# Fitting a nanobody to myotrophin

Our target was myotrophin from Dinophyceae, possibly a single domain of it: MDKVAKQLDKGTDINVQDCMGETPLFWAVTGEAVDYLVREGAEIEHRNSLCGCSAFYKFASQGQHKTLKALARHLKKAGVLDKYVDEASSITQRSPLHAAAHNGFVHTVKELLSMGADKDMQDYLGKTALDLARNRGFEEVLRC

Our starting binder was a 112-residue nanobody: EVQLVESGGGLVQAGGSLRLSCVASGISIEGDVLAWYRQPPGNERDWVATIDDVGTSYADSVKGRFTVSRDNAKNTLYLQMNSLEPEDTATYYCWDFDALIWGQGTLVTVSS

Predicted structure:
């Protein structure tokens, strides 16, 4: 059961923010939940209040490749996917690809590359996503 | 699942010390930018300290009293809090800027 769908059964505002500025979309754990929330008016470009990070970035950073794929479809339909594919955190300068590669989330890395993610972007220490994966020994990520 | 769990809070007298821990699971914290925040009763969360591969930084209100550190082998972030004051009373949260996740918080109460 998606925690988001459970919370919304009681008529909660689809864009209600928690204390960190995150909406129910940020807490989706299935592609179906993402599709439902977007159909019901979820703000797909909303950013949390701590780092200005999008749900797209969060899904990549947590290895949630199915929610990432679903959200990407909606962002592409809205004509804004390219804005998010390579959008780096203002804190670390890490792109979604960095975040996924850093933790060895192979399926998420594959999804991001299929969306045209720039594998040559550098984080605040000058490291690429592949550099981060190599330093952590994530061999399957390196083969992507 | 990706999870952070804080512990080590409690009741302490002014001038005392506590050490908070934040244990990560589902991800490695190595190489992440990590932070401690605190939420005083009835107020919003305030930044306390940040640690990354380069170094540490602190809010002015805690400089010289608090020390952030981490143990990558234990996948754990720490906050050593010394010379505690009543205004340090808050629920303390760890945050991972790379994974975008909070812990549940641990309450620190400093009595005068």
């Amino acid at each position: 059961m998606d925690k988001v769908a459970k919370q919304l059964d009681k008529g909660t505002d689809i864009n209600v923010q928690d204390c960190m500025g995150e909406t129910p979309l940020f807490w989706a754990v299935t592609g179906e939940a993402v599709d439902y929330l977007v159909r019901e008016g979820a703000e797909i470009e909303h950013r949390n209040s701590l780092c200005g990070c999008s749900a797209f970035y969060k899904f990549a950073s947590q290895g949630q490749h199915k929610t990432l794929k679903a959200l990407a479809r909606h962002l592409k339909k809205a004509g804004v996917l390219d804005k998010y594919v390579d959008e780096a955190s203002s804190i670390t300068q890490r792109s979604p690809l960095h975040a996924a590669a850093h933790n060895g989330f192979v399926h998420t890395v594959k999804e991001l590359l299929s969306m045209g993610a720039d594998k040559d972007m550098q984080d605040y220490l000058g490291k690429t996503a592949l550099d981060l994966a190599r330093n952590r020994g994530f061999e399957e990520v390196l083969r992507c | 699942e990706v999870q952070l769990v804080e512990s080590g809070g409690g009741l302490v007298q002014a001038g005392g010390s506590l050490r908070l821990s934040c244990v990560a699971s589902g991800i490695s914290i190595e190489g992440d930018v990590l932070a401690w925040y605190r939420q005083p009763p009835g107020n919003e969360r305030d930044w306390v300290a940040t640690i990354d591969d380069v170094g540490t930084s602190y809010a002015d209100s805690v400089k010289g009293r608090f020390t952030v550190s981490r143990d990558n082998a234990k996948n754990t972030l720490y906050l050593q809090m010394n010379s505690l004051e009543p205004e340090d009373t808050a629920t303390y949260y760890c945050w991972d800027f790379d994974a975008l996740i909070w812990g549940q918080g641990t309450l620190v109460t400093v009595s005068s």

The site combined target helices, bearing Tyr57, Gln62, His102 and Arg136, with loops bearing Met20, Leu50, Arg94 and Tyr124. Every structure here was computed, and every verdict on binding is a prediction from a modeled interface, with nothing measured.

Numbering runs sequentially along each chain, without an antibody scheme. Mutations always refer to the binder, and each variant was built on and compared with the best design so far, the reference.

## 1. G31R+D32E+D98A

In CDR1, Gly31's backbone hydrogen-bonded to target Arg94, and Asp32 to target His102. In CDR3, Asp98 salt-bridged Arg94 and bonded through its backbone to target Ser61. Were the binder to take on all three mutations, the predicted result would be a loss of binding. No reliable pose emerged. Removing an acid and adding a base near Arg94 may have hurt, but the effects were inseparable.

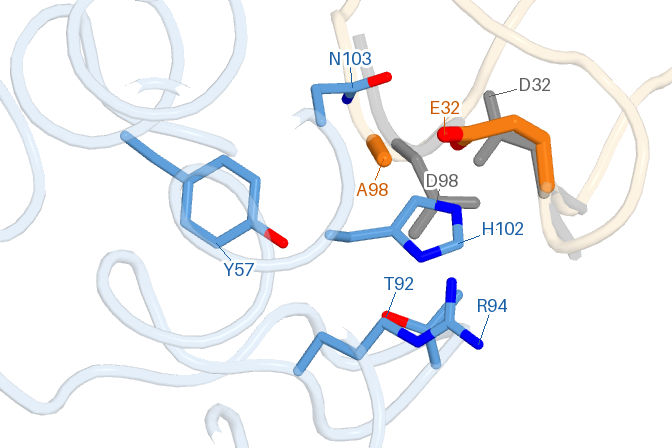
D98A and D32E, laid onto the earlier pose near target Arg94 and His102, with old side chains gray, new ones orange and target residues blue. Dashes in these pictures mark polar contacts in a single prediction; a bond that most other predictions lack is treated as absent in the text.

## 2. D53E+L100R

Asp53 in CDR2 grazed target Tyr124 and Leu125. Leu100 in CDR3 lay against target Cys53, Tyr57 and Lys58, its backbone bonded to Gln62. This pair was predicted to bind more loosely than the reference. Its placement was uncertain, though an arginine beside Lys58 was a plausible liability.

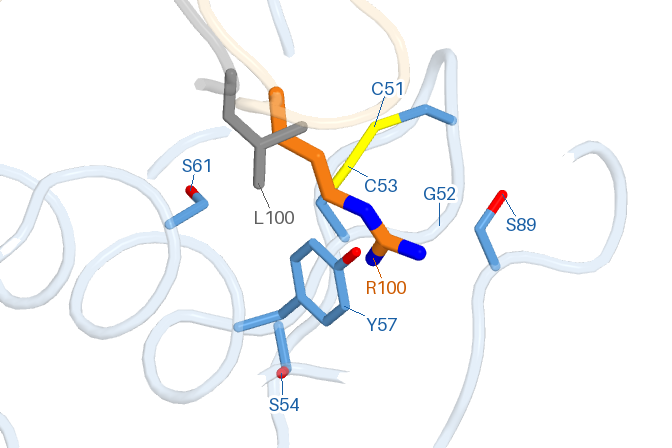
L100R near target Cys51, Cys53 and Tyr57.

## 3. S28V

Ser28 in CDR1 hydrogen-bonded to target Arg136. In the S28V variant, the modeled interaction was roughly preserved. Valine packed against Arg136 and made a backbone bond to target Asn103, apparently an even trade. We kept serine.

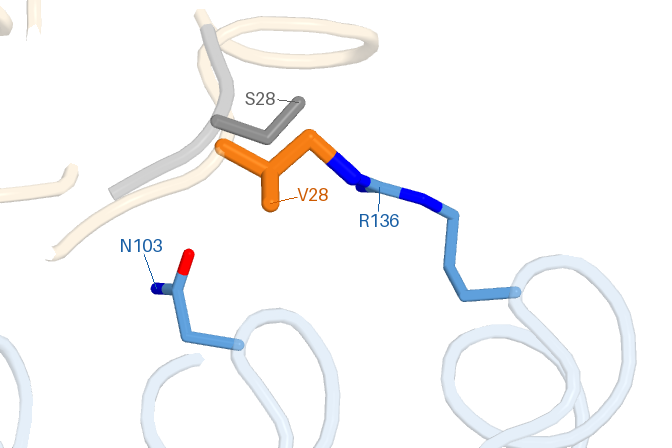
S28V beside target Asn103 and Arg136.

## 4. L100M

We returned to Leu100, against target Tyr57 and Lys58. Think of L100M as a roughly neutral mutation for predicted binding. Methionine is similarly hydrophobic, which might explain that, but the pose was too uncertain to interpret. Leucine stayed.

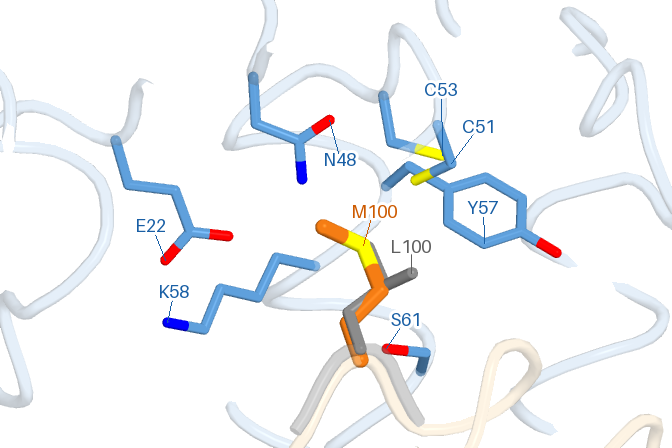
L100M near target Cys53, Tyr57 and Lys58.

## 5. A99H

Ala99 in CDR3 made backbone hydrogen bonds to target Ser61 and Gln62. With A99H, the models suggested, the binder may well bind more avidly. Histidine kept the Gln62 bond and packed against target Asn103, probably filling space alanine could not reach. Binder Ile27 left Asn103, while binder Trp102 gained target Glu22 and Trp27. This became the reference.

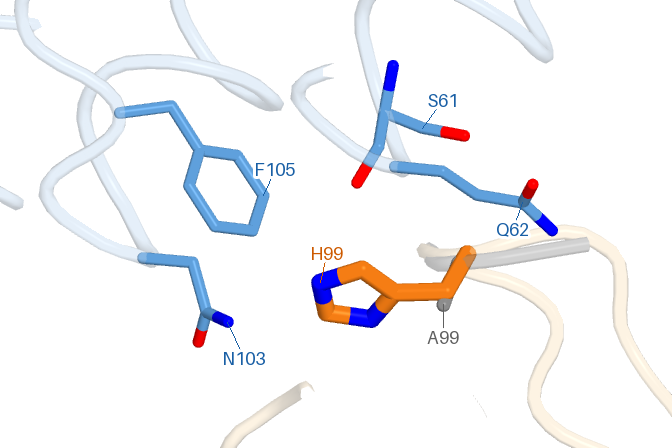
A99H among target Ser61, Gln62 and Asn103.

## 6. D98G

Asp98 rested against target Arg94 and formed a salt bridge with it. The modeling suggested that D98G, versus the reference, greatly loosened binding. No dependable pose remained. Glycine removes the charge and makes a loop more flexible, and either could have mattered.

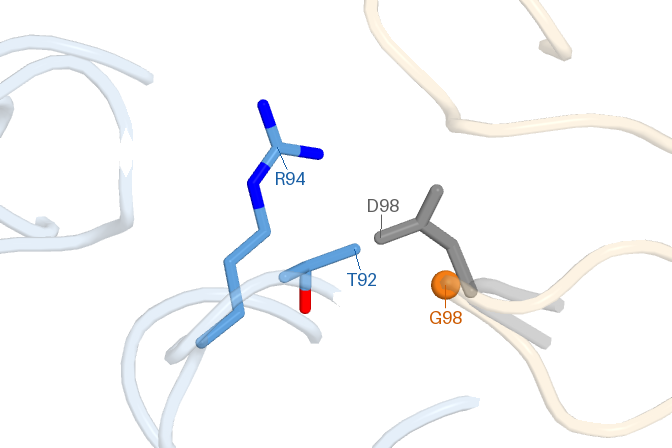
D98G near target Thr92 and Arg94.

## 7. S28T

Ser28 still held its hydrogen bond to target Arg136. Were the binder to take on S28T, we would expect essentially no change in binding. Threonine only brushed Arg136, suggesting that the serine's bond contributed little. The reference stood.

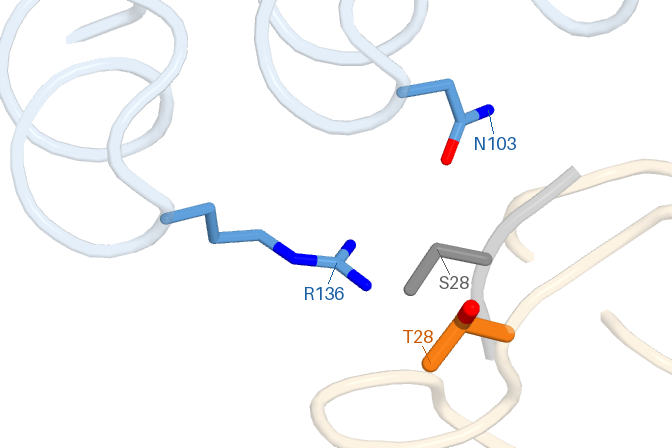
S28T beside target Asn103 and Arg136.

## 8. D53Q

Asp53 made only glancing contact with target Tyr124 and Leu125. D53Q came out as likely tighter than the reference. Gln53 packed against Leu125 and made a backbone hydrogen bond to Tyr124, which binder Val54 now touched too. A longer, uncharged side chain seemed to suit this greasy patch. We carried it forward.

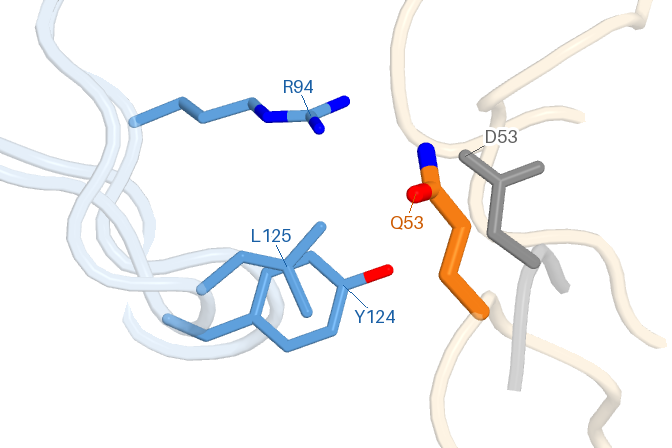
D53Q beside target Tyr124 and Leu125.

## 9. Q53L+V54Q

Gln53 engaged target Tyr124 and Leu125, and Val54 leaned on Tyr124. In the Q53L+V54Q variant, the predicted interaction was weakened. Both new residues touched Leu125, and Gln54 retained Tyr124, but position 53 lost its backbone bond, as did binder Gly31 with target Arg94. Those lost bonds may have outweighed the packing.

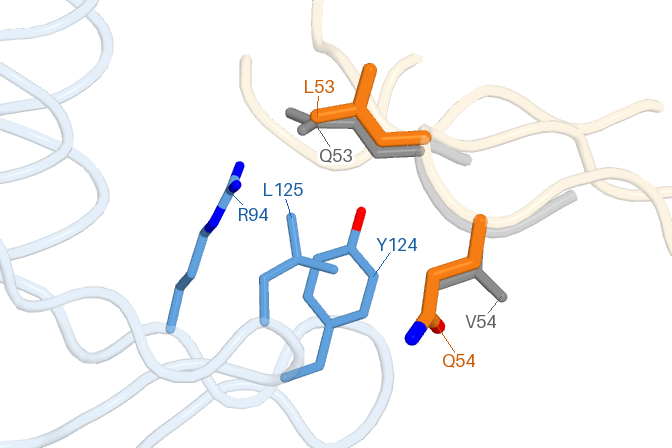
Q53L+V54Q beside target Arg94, Tyr124 and Leu125.

## 10. S28I+D52F+F97P

Ser28 bonded to target Arg136, Asp52 in CDR2 touched target Tyr124, and Phe97 in CDR3 covered target Leu50, Cys51 and Ile91. Think of this trio as a large downgrade to predicted binding. Ile28 found contacts, but Phe52 hardly reached Tyr124, Pro97 kept only Ile91, and binder Leu100 lost its bond to target Gln62. Proline, smaller and restrictive to the backbone, was a suspect, though never tested alone.

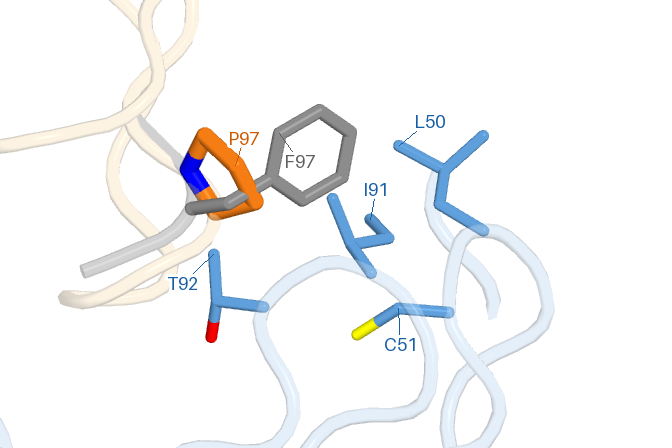
F97P near target Leu50, Cys51 and Ile91.

## 11. D98Y

Besides its salt bridge to target Arg94, Asp98 now touched target His102 and made a backbone bond to Asn103. With D98Y, the binder was expected to bind far less avidly. The model could not place it with confidence. An aromatic ring apparently offered no substitute for the small acid.

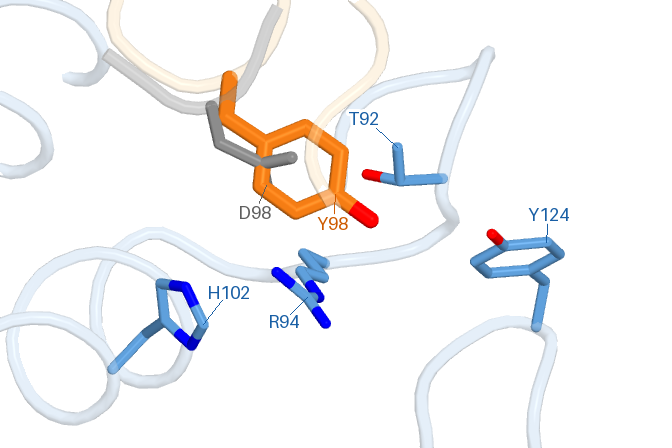
D98Y near target Arg94, His102 and Tyr124.

## 12. D32N+H99T

Asp32 hydrogen-bonded to target His102, while His99 bonded to target Gln62 and both packed and bonded with Asn103. The modeled complex suggested that D32N+H99T loosened binding. Asn32 kept its bond, whereas Thr99 reverted to alanine's backbone contacts with Ser61 and Gln62. Losing histidine's hold on Asn103 was a likely cost, though the lost charge at 32 could also have counted.

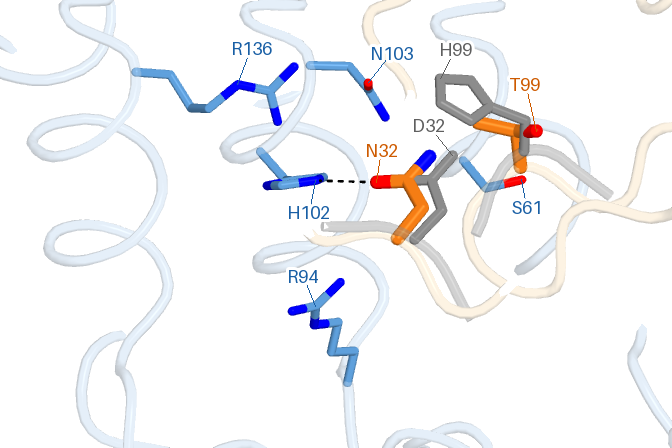
H99T and D32N near target Ser61, His102 and Asn103.

## 13. Q53Y

Gln53 lay against target Leu125, its backbone bonded to Tyr124. Were the binder to take on Q53Y, the computed result would be a large loss of binding. No trustworthy pose was found. Perhaps the rigid ring was too bulky where flexible glutamine had fitted.

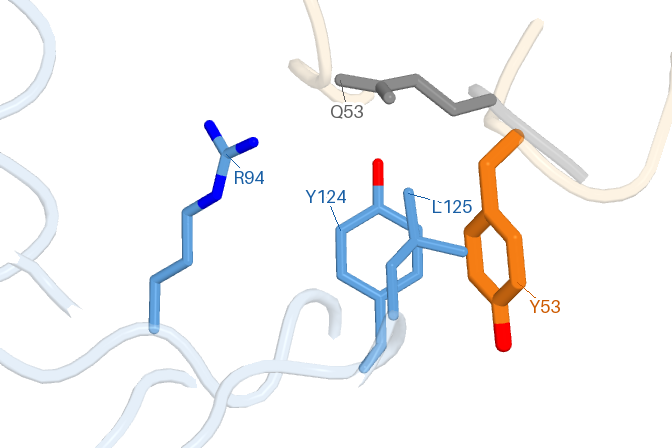
Q53Y near target Arg94, Tyr124 and Leu125.

## 14. D98N

Asp98 remained paired with target Arg94, next to His102. D98N was predicted to bind far more loosely than the reference, and its pose was unresolved. Asparagine has nearly aspartate's shape without its charge. Together with the glycine and tyrosine results, that pointed to the salt bridge as the key feature.

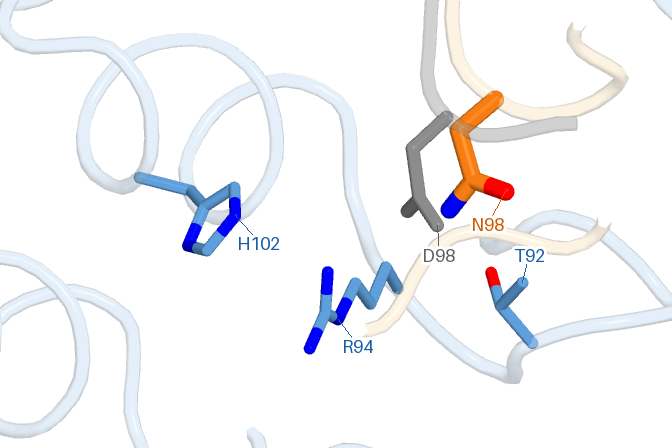
D98N near target Thr92, Arg94 and His102.

## 15. D52N

Asp52 packed against target Tyr124. In the D52N variant, the modeled interaction was strengthened. Asn52 touched the same ring, while binder Arg45 and Trp102 actually lost contacts, so the contacts did not explain the gain. An amide may be cheaper to bury than an unpaired acid. This became the reference.

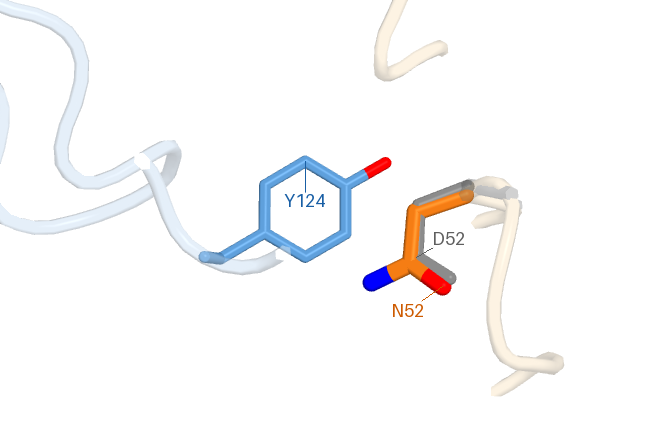
D52N beside target Tyr124.

## 16. G31Y+Q53I

Gly31 made a backbone bond to target Arg94, and Gln53 engaged target Tyr124 and Leu125. Think of G31Y+Q53I as a downgrade to predicted binding. Those contacts all survived, Tyr31 added packing against target Asn135 and Arg136, and binder Asp32 gained a salt bridge to Arg136. The contacts left this decline unexplained.

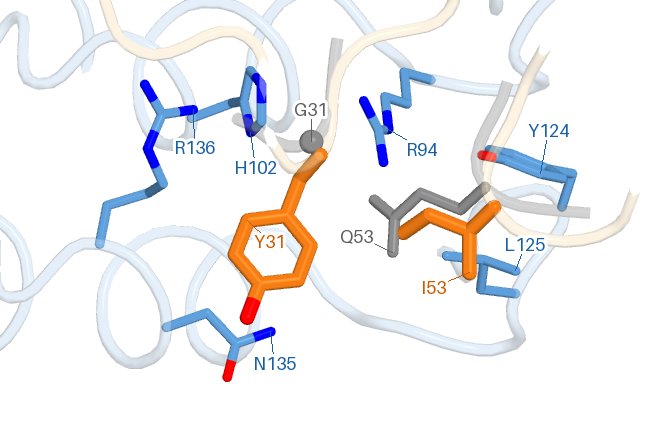
G31Y+Q53I near target Arg94, Tyr124, Leu125 and Arg136.

## 17. V54L+L100V

Val54 touched target Tyr124. Leu100 packed against target Tyr57, Lys58 and Ser61, with a backbone bond to Gln62. With V54L+L100V, the modeled binder may well bind more avidly. Leu54 spanned Tyr124 and Leu125, while Val100 met target Cys51 and Cys53 alongside Tyr57 and Lys58. Either resized hydrophobic side chain could have improved the fit, and both were carried forward.

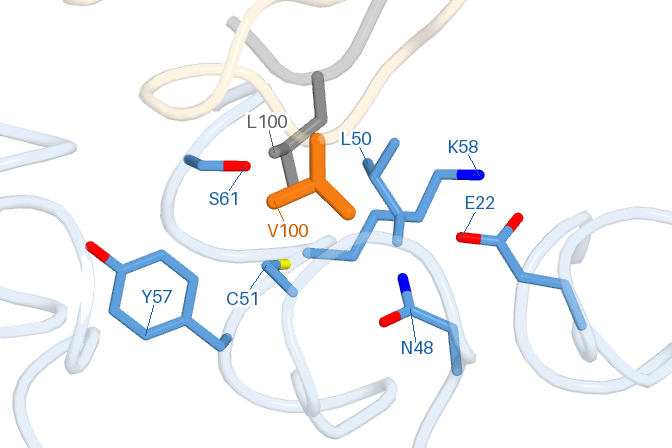
L100V near target Cys51, Tyr57 and Lys58.

## 18. E30R+G31D+W95M

Glu30 made backbone bonds to target His102 and Arg136, packing against the latter, and Gly31 bonded to target Arg94. Trp95 in CDR3 covered target Met20 and Leu50. The modeled complex suggested that these three mutations tightened binding.

Arg30 kept the backbone bond to Arg136, despite bringing like charges close. Asp31 hydrogen-bonded to target Asn135, and binder Asp32 gained a salt bridge to Arg136. Met95 retained tryptophan's partners, and binder Tyr93 joined it on Met20. The new polar contacts may have offset the repulsion, but no single mutation could be credited. All three were kept.

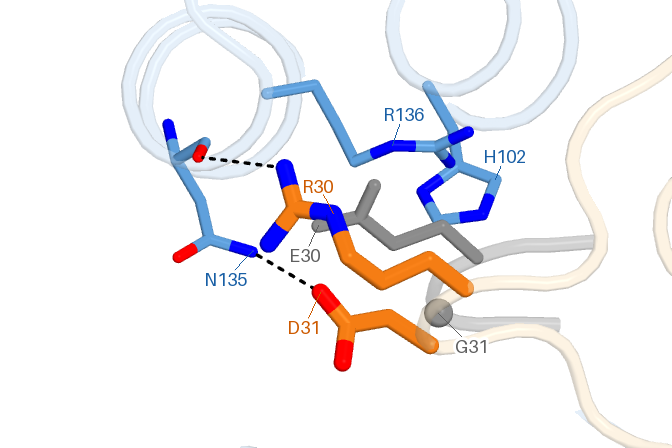
E30R and G31D near target His102, Asn135 and Arg136.

## What this target wants

That last variant was the best overall, with a confidently modeled interface and far better predicted binding than the start. It carried E30R+G31D+D52N+D53Q+V54L+W95M+A99H+L100V.

The final sequence was: EVQLVESGGGLVQAGGSLRLSCVASGISIRDDVLAWYRQPPGNERDWVATINQLGTSYADSVKGRFTVSRDNAKNTLYLQMNSLEPEDTATYYCMDFDHVIWGQGTLVTVSS

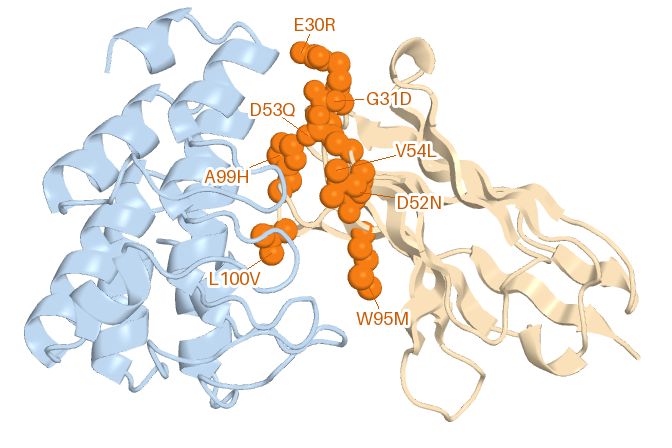
The final complex, with the target pale blue, the binder pale orange and the mutated side chains as orange spheres.

The predictions favored, above all, aspartate at binder position 98, facing target Arg94. Next door, they favored histidine at 99, reaching target Asn103, and a modest hydrophobic residue at 100, against target Tyr57 and Lys58. Binder Met95, Phe97 and Trp102 covered the hydrophobic stretch around target Met20 and Leu50.

Against target Tyr124 and Leu125, they favored neutral amides at binder positions 52 and 53, with leucine at 54 supported only as part of a pair. In CDR1, the favored design had Asp31 and Asp32 meeting target Asn135, His102 and Arg136, while position 28 tolerated serine, valine or threonine.

The predictions argued most strongly against removing the acid at 98 or putting tyrosine at 53. Arginine at 100 and proline at 97 were also suspect, though only from combined mutations. Extra contacts alone did not guarantee better predicted binding.